Design review of a minibinder for an ArsR family regulator

The target was an ArsR family transcriptional regulator from an Actinomycetes bacterium.

Target sequence: MIAEQTHRIFWALGDETRQALLDWLVAEGKGTATELSGRLPISRQAVSRHLAEMEAAGLLSSEHVGRETIFRPSPDAFEVALTWLSRRARMWDSTLQRLKAHAEDRAQS

Starting binder sequence: SSEAEKKLKELQKLAAEFGDNGPDFYKAIIKLAKHLAIMKPLSKEKRKEANKKLDELEKLKKEIAKDPKNPEAVLEFFKVLQEFVEIVLESS

Co-folded model of the target and the binder:
Amino acid sequence: MIAEQTHRIFWALGDETRQALLDWLVAEGKGTATELSGRLPISRQAVSRHLAEMEAAGLLSSEHVGRETIFRPSPDAFEVALTWLSRRARMWDSTLQRLKAHAEDRAQS
Amino acid sequence: SSEAEKKLKELQKLAAEFGDNGPDFYKAIIKLAKHLAIMKPLSKEKRKEANKKLDELEKLKKEIAKDPKNPEAVLEFFKVLQEFVEIVLESS
């Protein structure tokens, strides 16, 4: 579940356009497809598709207000993904330190 | 040991798997970290500490680019990432 969510987030960020959309949304706090299409050299249809993919990956949340959909970055998803990645490396740290120490001992003797 | 070798291979696989799926896996991690720091209300002191960790992550990303199979650089990257997360999430 968390591993799958983390992979979906990184897959979604593999596109430079989605990275630019996220940059704008984090700076402004929120936005609509109309506002974003006015700021970027891409069609409104392409913006809408990218925003839907980012929301499906968990990077964004949305709310319907009248006929508009307002997108916001989701800091909780960023926290979960970064925490999960950092904890995986921690699980292997002691093993790698032992391997490193062993290799250094052999080289010095 | 066999267990140590298995864990090393798993770490190397993780680094390679995400690096092959898009631009730069480590670049994406740093972008997410920078965005998190922007969105969280950090004191001036904690923001300085977080930015220092982000600079360290950038340096380690460059080291990994030079030697992508270096387990020490990859492990250190995620250790520094953990320190960054602790600063940001434990701030008031």

Every structure and binding outcome here came from prediction, and none was measured.

1. Phe18Leu changed a residue in the binder's first helix that lay against target His7 and Phe10. With this mutation, the binder likely ranked above the starting design, and it became the parent sequence. Leu18 touched target Phe10 and Leu13, while binder Leu14 picked up His7. The smaller, still hydrophobic side chain may have fitted more easily beside the target's Phe10 ring.

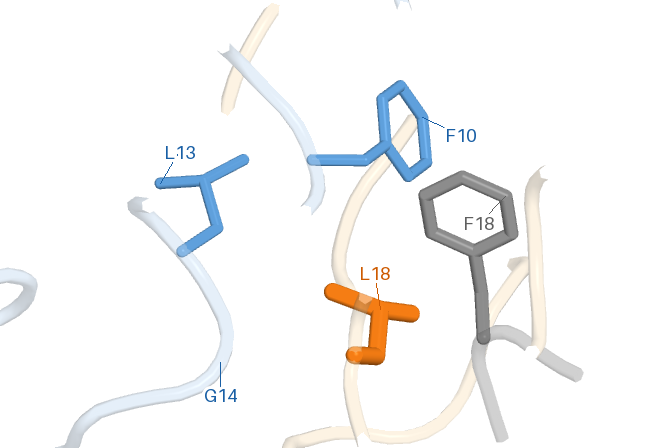
Phe18Leu with the old binder laid onto the new pose, showing the old side chain in gray, the new one in orange, and target Phe10, Leu13 and Gly14 in blue. The close-ups each come from a single predicted structure, whose polar contacts are dashed; the text counts only contacts that most of the models share.

2. Gly19Ser altered a first-helix position with no lasting target contact, and Leu89Ile a fourth-helix residue resting on target Glu79. The candidate was predicted to associate more readily than the parent sequence, and both mutations were carried forward. Ser19 stayed free of the target, Ile89 kept Glu79, and binder Val85 gained target Ser86. The recently acquired His7 and Leu13 contacts lapsed, as did a salt bridge from binder Glu72 to target Lys100. Serine may have steadied the helix, but neither mutation could be credited alone.

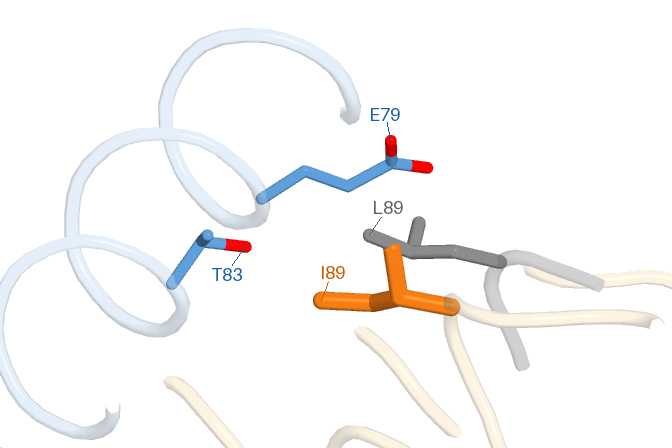
Leu89Ile beside target Glu79 and Thr83.

3. Phe84Tyr added a hydroxyl to a fourth-helix ring that only grazed target Leu82. Predicted binding was enhanced, and the mutation joined the parent sequence. Tyr84 remained marginal to the interface, but binder Leu81 gained contacts with target Leu85 and Ser86, suggesting an indirect effect on how the helix sat.

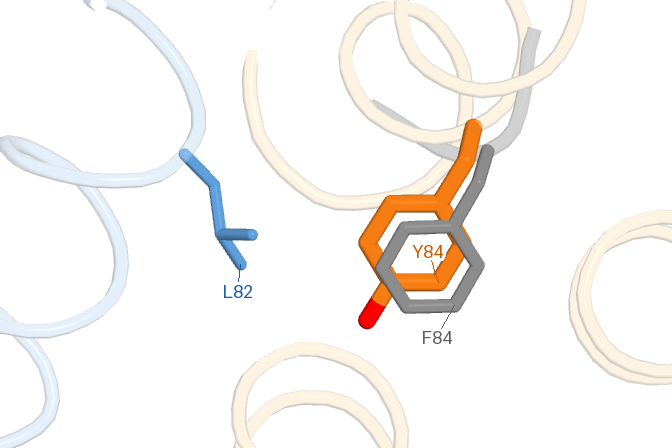
Phe84Tyr near target Leu82.

4. Lys31Thr replaced a second-helix lysine that touched target Gln19 and formed a salt bridge with Asp23, while Val74Ile changed a fourth-helix residue outside the interface. The pair hurt predicted binding and was dropped. Neither new residue held a target contact. Threonine is short and uncharged, so the lost salt bridge was a plausible cause, though its effect was not isolated.

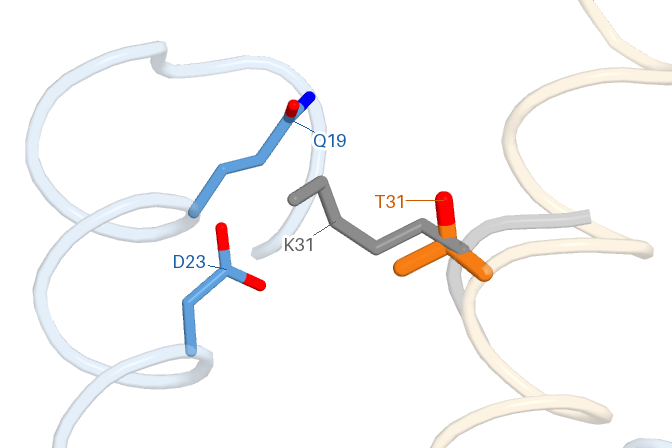
Lys31Thr with target Gln19 and Asp23.

5. Gln82Lys put a positive charge at a fourth-helix position that brushed target Ser86 and Arg90. The resulting binder likely ranked alongside the parent sequence, which was retained. Lys82 only skimmed Ser86, so the position probably contributed little with either side chain.

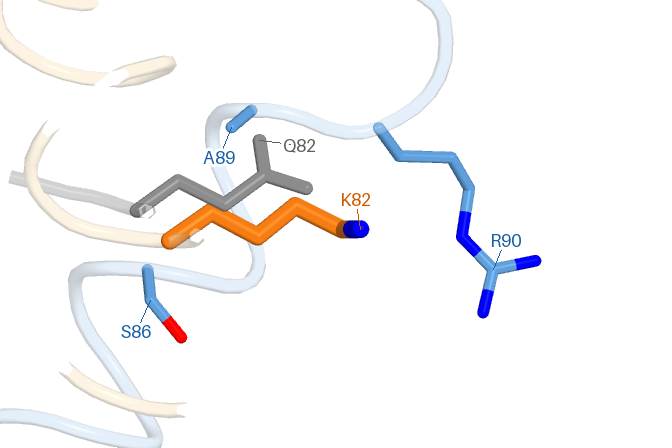
Gln82Lys with target Ser86, Ala89 and Arg90.

6. Lys79Glu was combined with Gln82Lys in the fourth helix, where the old residues lightly touched target Asp93 and the Ser86 and Arg90 pair, respectively. This candidate was expected to associate about as readily as the parent sequence and was not kept. Binder Glu79 now sat near target Asp93, and Lys82 near target Arg90. Both pairings brought like charges together, but water may have screened the repulsion.

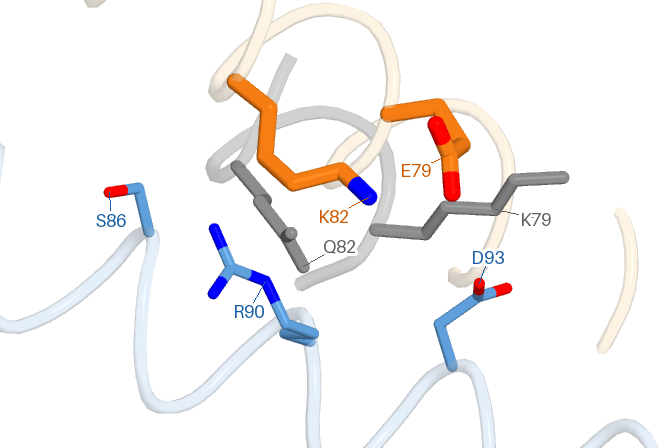
Gln82Lys and Lys79Glu with target Ser86, Arg90 and Asp93.

7. Leu8Ala shortened a first-helix residue lying on target Trp92, and Lys40Glu reversed a loop charge that paired with target Glu79. Computed binding was essentially unaffected, and the parent sequence stood. Binder positions 8 and 11 both lost Trp92, and Glu40 faced a like charge. New contacts with target Arg88, a hydrogen bond from binder Lys7 to its backbone and packing by Leu14, may have compensated.

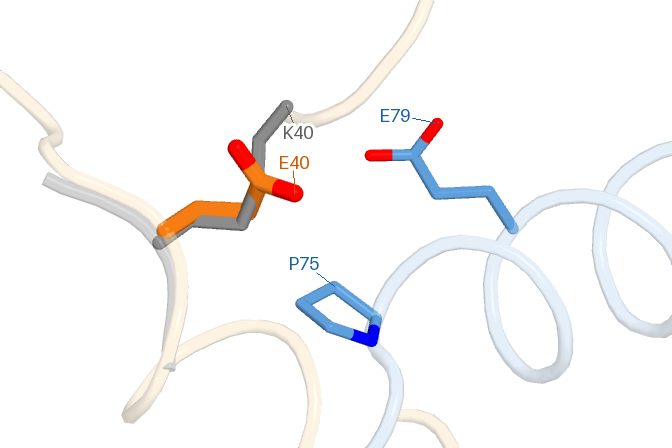
Lys40Glu with target Pro75 and Glu79.

8. Phe25Ala removed a second-helix ring that rested against target Phe10 and Leu85. The change was neutral for modelled binding and was not adopted. Ala25 scarcely reached Phe10, and binder Leu18, Ala33 and Leu81 lost target Thr6, Leu82 and Leu85, respectively. The contacts did not explain why this thinner packing was tolerated.

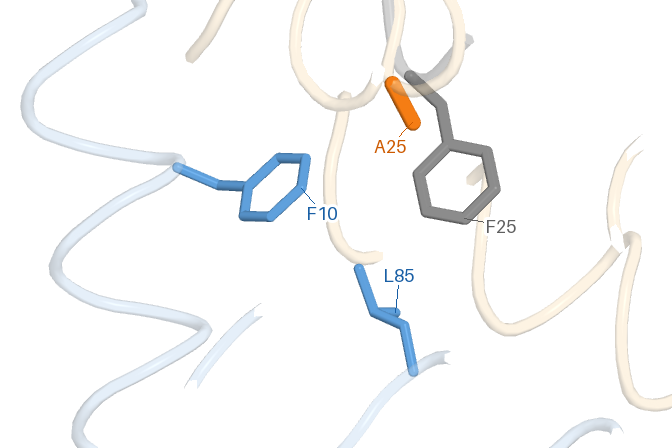
Phe25Ala with target Phe10 and Leu85.

9. Glu17Lys and Leu18Met changed first-helix neighbors, of which the glutamate grazed target His7 and the leucine met Thr6, His7 and Phe10. With both, the binder likely ranked level with the parent sequence, which stayed in place. Lys17 settled against His7 and Met18 kept the leucine's partners, consistent with one flexible hydrophobic side chain standing in for another.

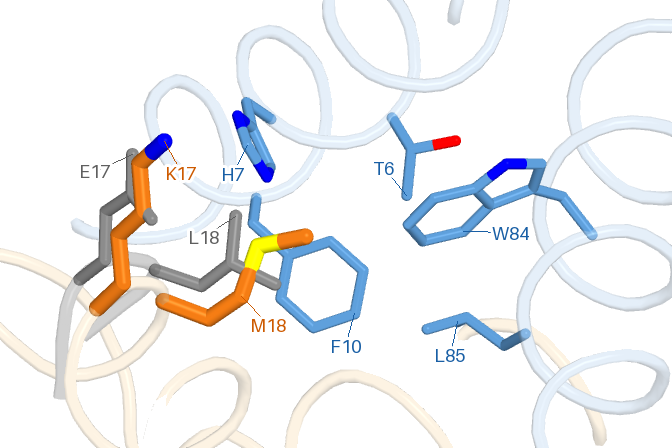
Leu18Met and Glu17Lys with target Thr6, His7, Phe10, Trp84 and Leu85.

10. Ala4Val enlarged a residue early in the first helix that just reached target Trp92. The variant was predicted to associate as readily as the parent sequence and was set aside. Valine's contact was equally faint, so its extra carbons probably buried little more surface.

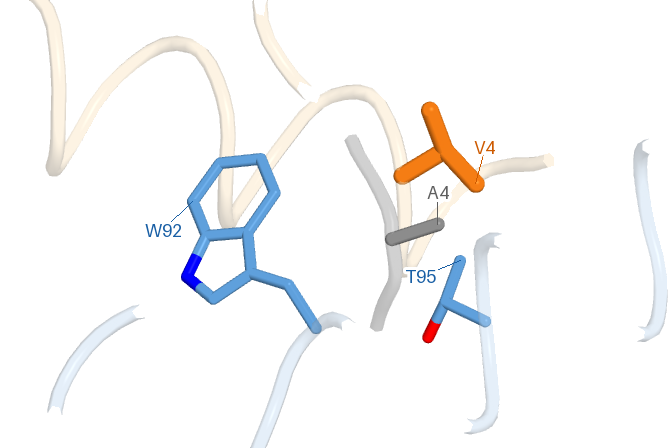
Ala4Val with target Trp92 and Thr95.

11. Ser1Ile placed a hydrophobic side chain at the binder's amino terminus, where serine had made glancing contact with target Leu99. Predicted binding was diminished, and serine stayed. Ile1 touched Leu99 just as lightly, leaving the result unexplained by the contacts.

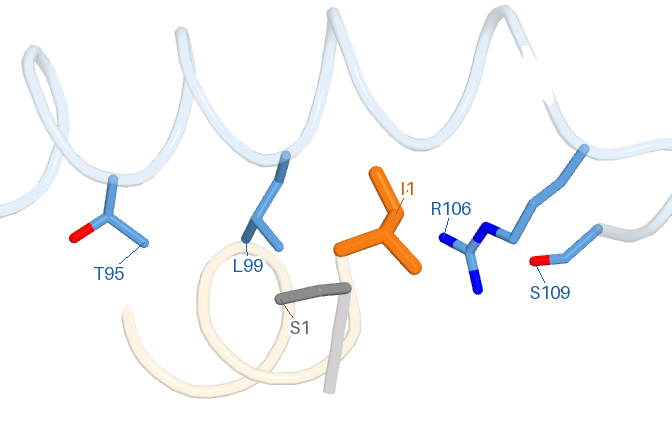
Ser1Ile with target Thr95, Leu99, Arg106 and Ser109.

12. Ala28Pro changed a second-helix residue that sat against target Phe10. It hurt modelled binding and was rejected. Pro28 touched both Phe10 and Leu13, but binder Lys7 and Leu75 lost target Trp92, and Leu81 lost Ser86. Proline cannot donate a backbone hydrogen bond, so it may have distorted the helix and shifted packing farther away.

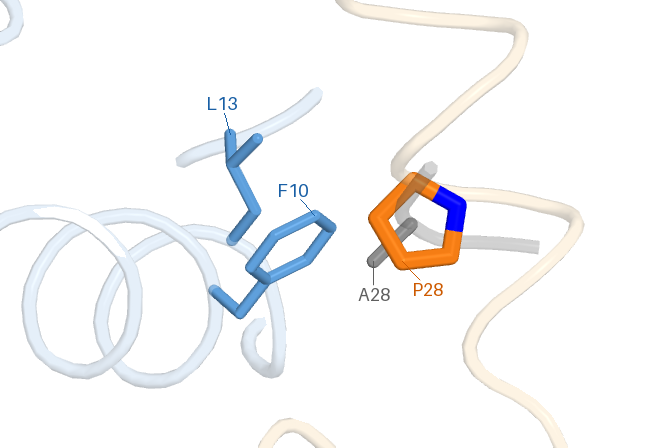
Ala28Pro with target Phe10 and Leu13.

13. Pro23Glu replaced a loop residue touching target Leu13 and Gly14, and Ala33Val enlarged a second-helix residue touching target Leu82. The candidate likely ranked alongside the parent sequence, and neither mutation was kept. Glu23 made no lasting contact, whereas Val33 held on to Leu82. Binder Ala28 gained target Leu13, perhaps offsetting what the loop gave up.

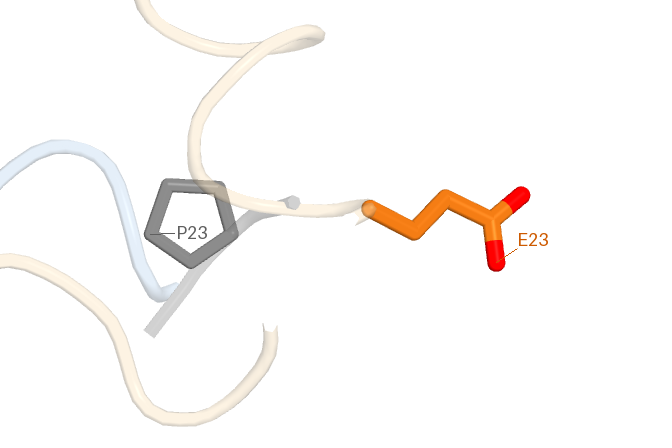
Pro23Glu with the old binder laid onto the new pose and no target residue near enough to draw.

14. Leu8Pro put proline into the first helix where leucine had leaned on target Trp92. The variant was expected to associate about as readily as the parent sequence, which remained unchanged. Pro8 had no stable target contact, and binder Leu11 also lost Trp92. Together with the earlier alanine candidate, this suggested that these particular contacts were dispensable.

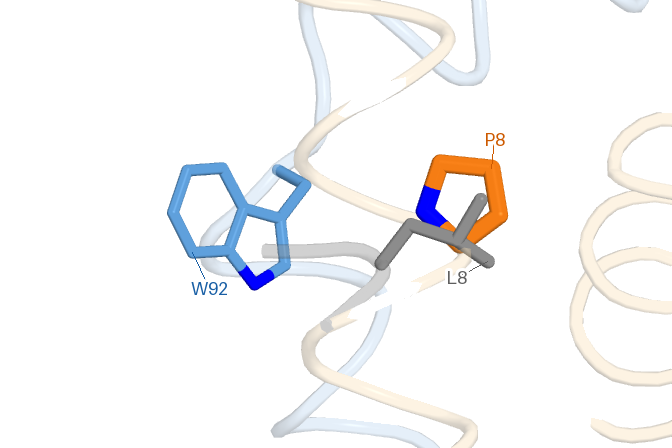
Leu8Pro with target Trp92.

15. Phe25Leu exchanged the second-helix ring on target Phe10 and Leu85 for a branched aliphatic side chain. Computed binding was diminished, so phenylalanine was kept. Leu25 retained Phe10, but both it and binder Leu81 lost target Leu85. Alanine had lost those contacts too without penalty, so they could not by themselves explain the decline.

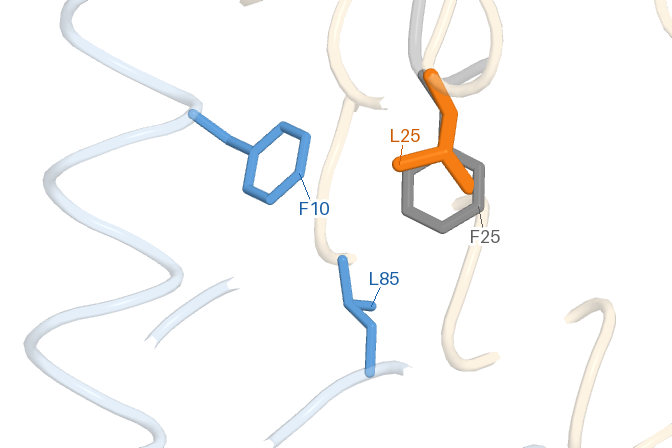
Phe25Leu with target Phe10 and Leu85.

16. Lys79Phe introduced a ring at a fourth-helix position that brushed target Asp93. The mutation was neutral for predicted binding and was not carried forward. Phe79 only skimmed target Gln97 and Lys100, while binder Glu76 formed a salt bridge with Lys100. The ring apparently found no hydrophobic pocket on this polar edge.

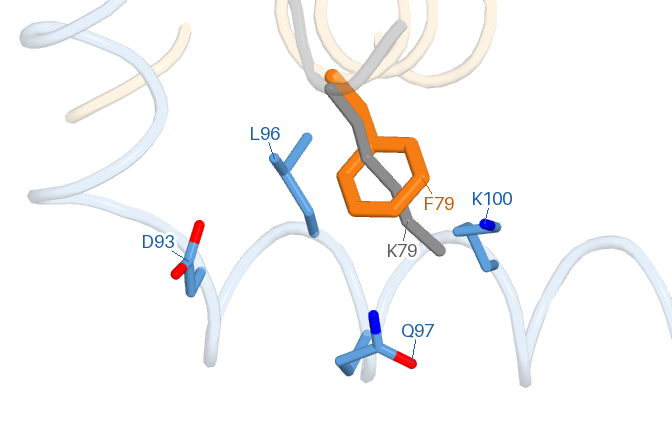
Lys79Phe with target Asp93, Leu96, Gln97 and Lys100.

17. Leu32Thr changed a second-helix residue nestled among target Ile9, Phe10, Leu13, Phe78 and Leu82. With it, the binder likely ranked below the parent sequence, and leucine was retained. Thr32 reached only Phe78 and Leu82. Binder Leu18 and Phe25 also lost target Phe10, and Ala33 lost Leu82. Threonine was probably too short and polar to fill this hydrophobic pocket.

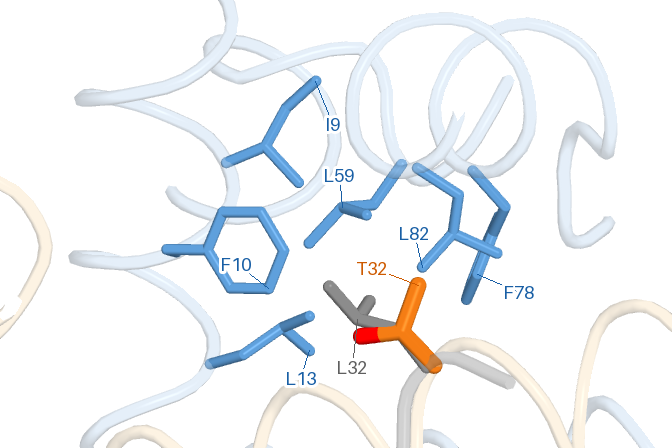
Leu32Thr with target Ile9, Phe10, Leu13, Leu59, Phe78 and Leu82.

18. Glu90Ser removed a charge late in the fourth helix that formed a salt bridge with target Arg90. The candidate was predicted to associate as readily as the parent sequence and was not adopted. Ser90 made no persistent contact. The bridge probably added little, as is common for ion pairs exposed to water.

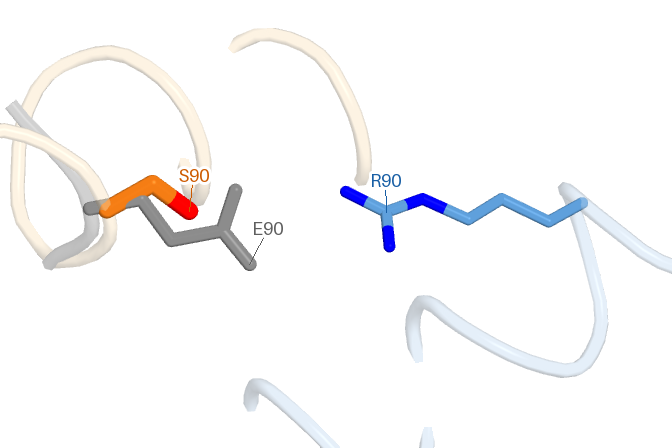
Glu90Ser with target Arg90.

19. Met39Phe altered the end of the second helix, where methionine lay among target Val26, Pro73, Pro75 and Phe78. Modelled binding was diminished, and the mutation was discarded. Phe39 kept the same partners, and binder Gly22 gained a backbone hydrogen bond to target Gly14. However, binder Leu32, Ala33 and Leu36 lost target Ile9, Leu82 and Pro75, respectively. The rigid ring may have tilted the helix out of its close fit.

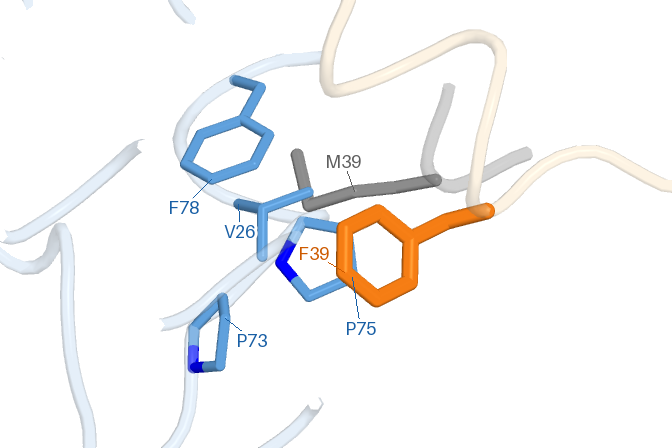
Met39Phe with target Val26, Pro73, Pro75 and Phe78.

The best design was the third candidate, which carried Phe18Leu, Gly19Ser, Phe84Tyr and Leu89Ile and ranked far above the start in predicted binding.

Final binder sequence: SSEAEKKLKELQKLAAELSDNGPDFYKAIIKLAKHLAIMKPLSKEKRKEANKKLDELEKLKKEIAKDPKNPEAVLEFFKVLQEYVEIVIESS

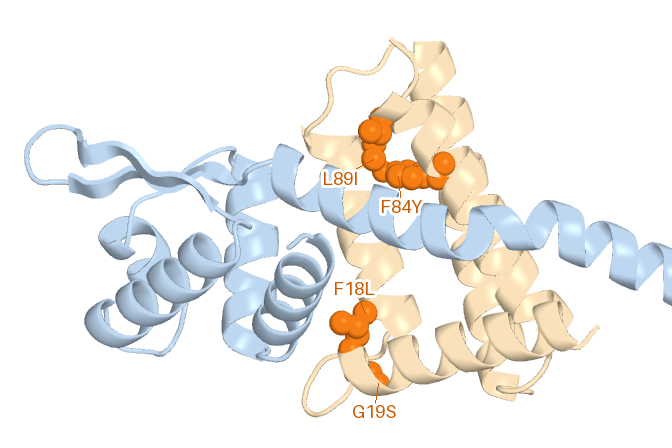
The whole final complex, with the target in pale blue, the binder in pale orange and the side chains that differ from the start as orange spheres.

The predictions favored a binder whose second helix lay closely along the target's hydrophobic surface around Phe10, Leu13, Phe78, Leu82 and Leu85. On the binder, that meant leucine filling the pocket at 32, flexible methionine at 39 and alanine at 28, supported by Ile29 and Leu36. Position 25 accepted phenylalanine or alanine but fared worse with leucine, so size alone was no guide. Binder Lys31 and His35 supplied polar contacts to target Asp23, although the lysine was only changed in a pair and the histidine was never varied.

Around this core, the predictions favored leucine or methionine at binder position 18, tyrosine at 84, and Ser19 together with Ile89, while Leu81 and Val85 provided hydrophobic packing from the fourth helix. They were largely indifferent to the mutations tried at binder positions 4, 8, 40, 79, 82 and 90, even when salt bridges were lost. They argued against a short polar residue at 32, proline at 28, phenylalanine at 39, Thr31 combined with Ile74 and, for no evident reason, isoleucine at the amino terminus.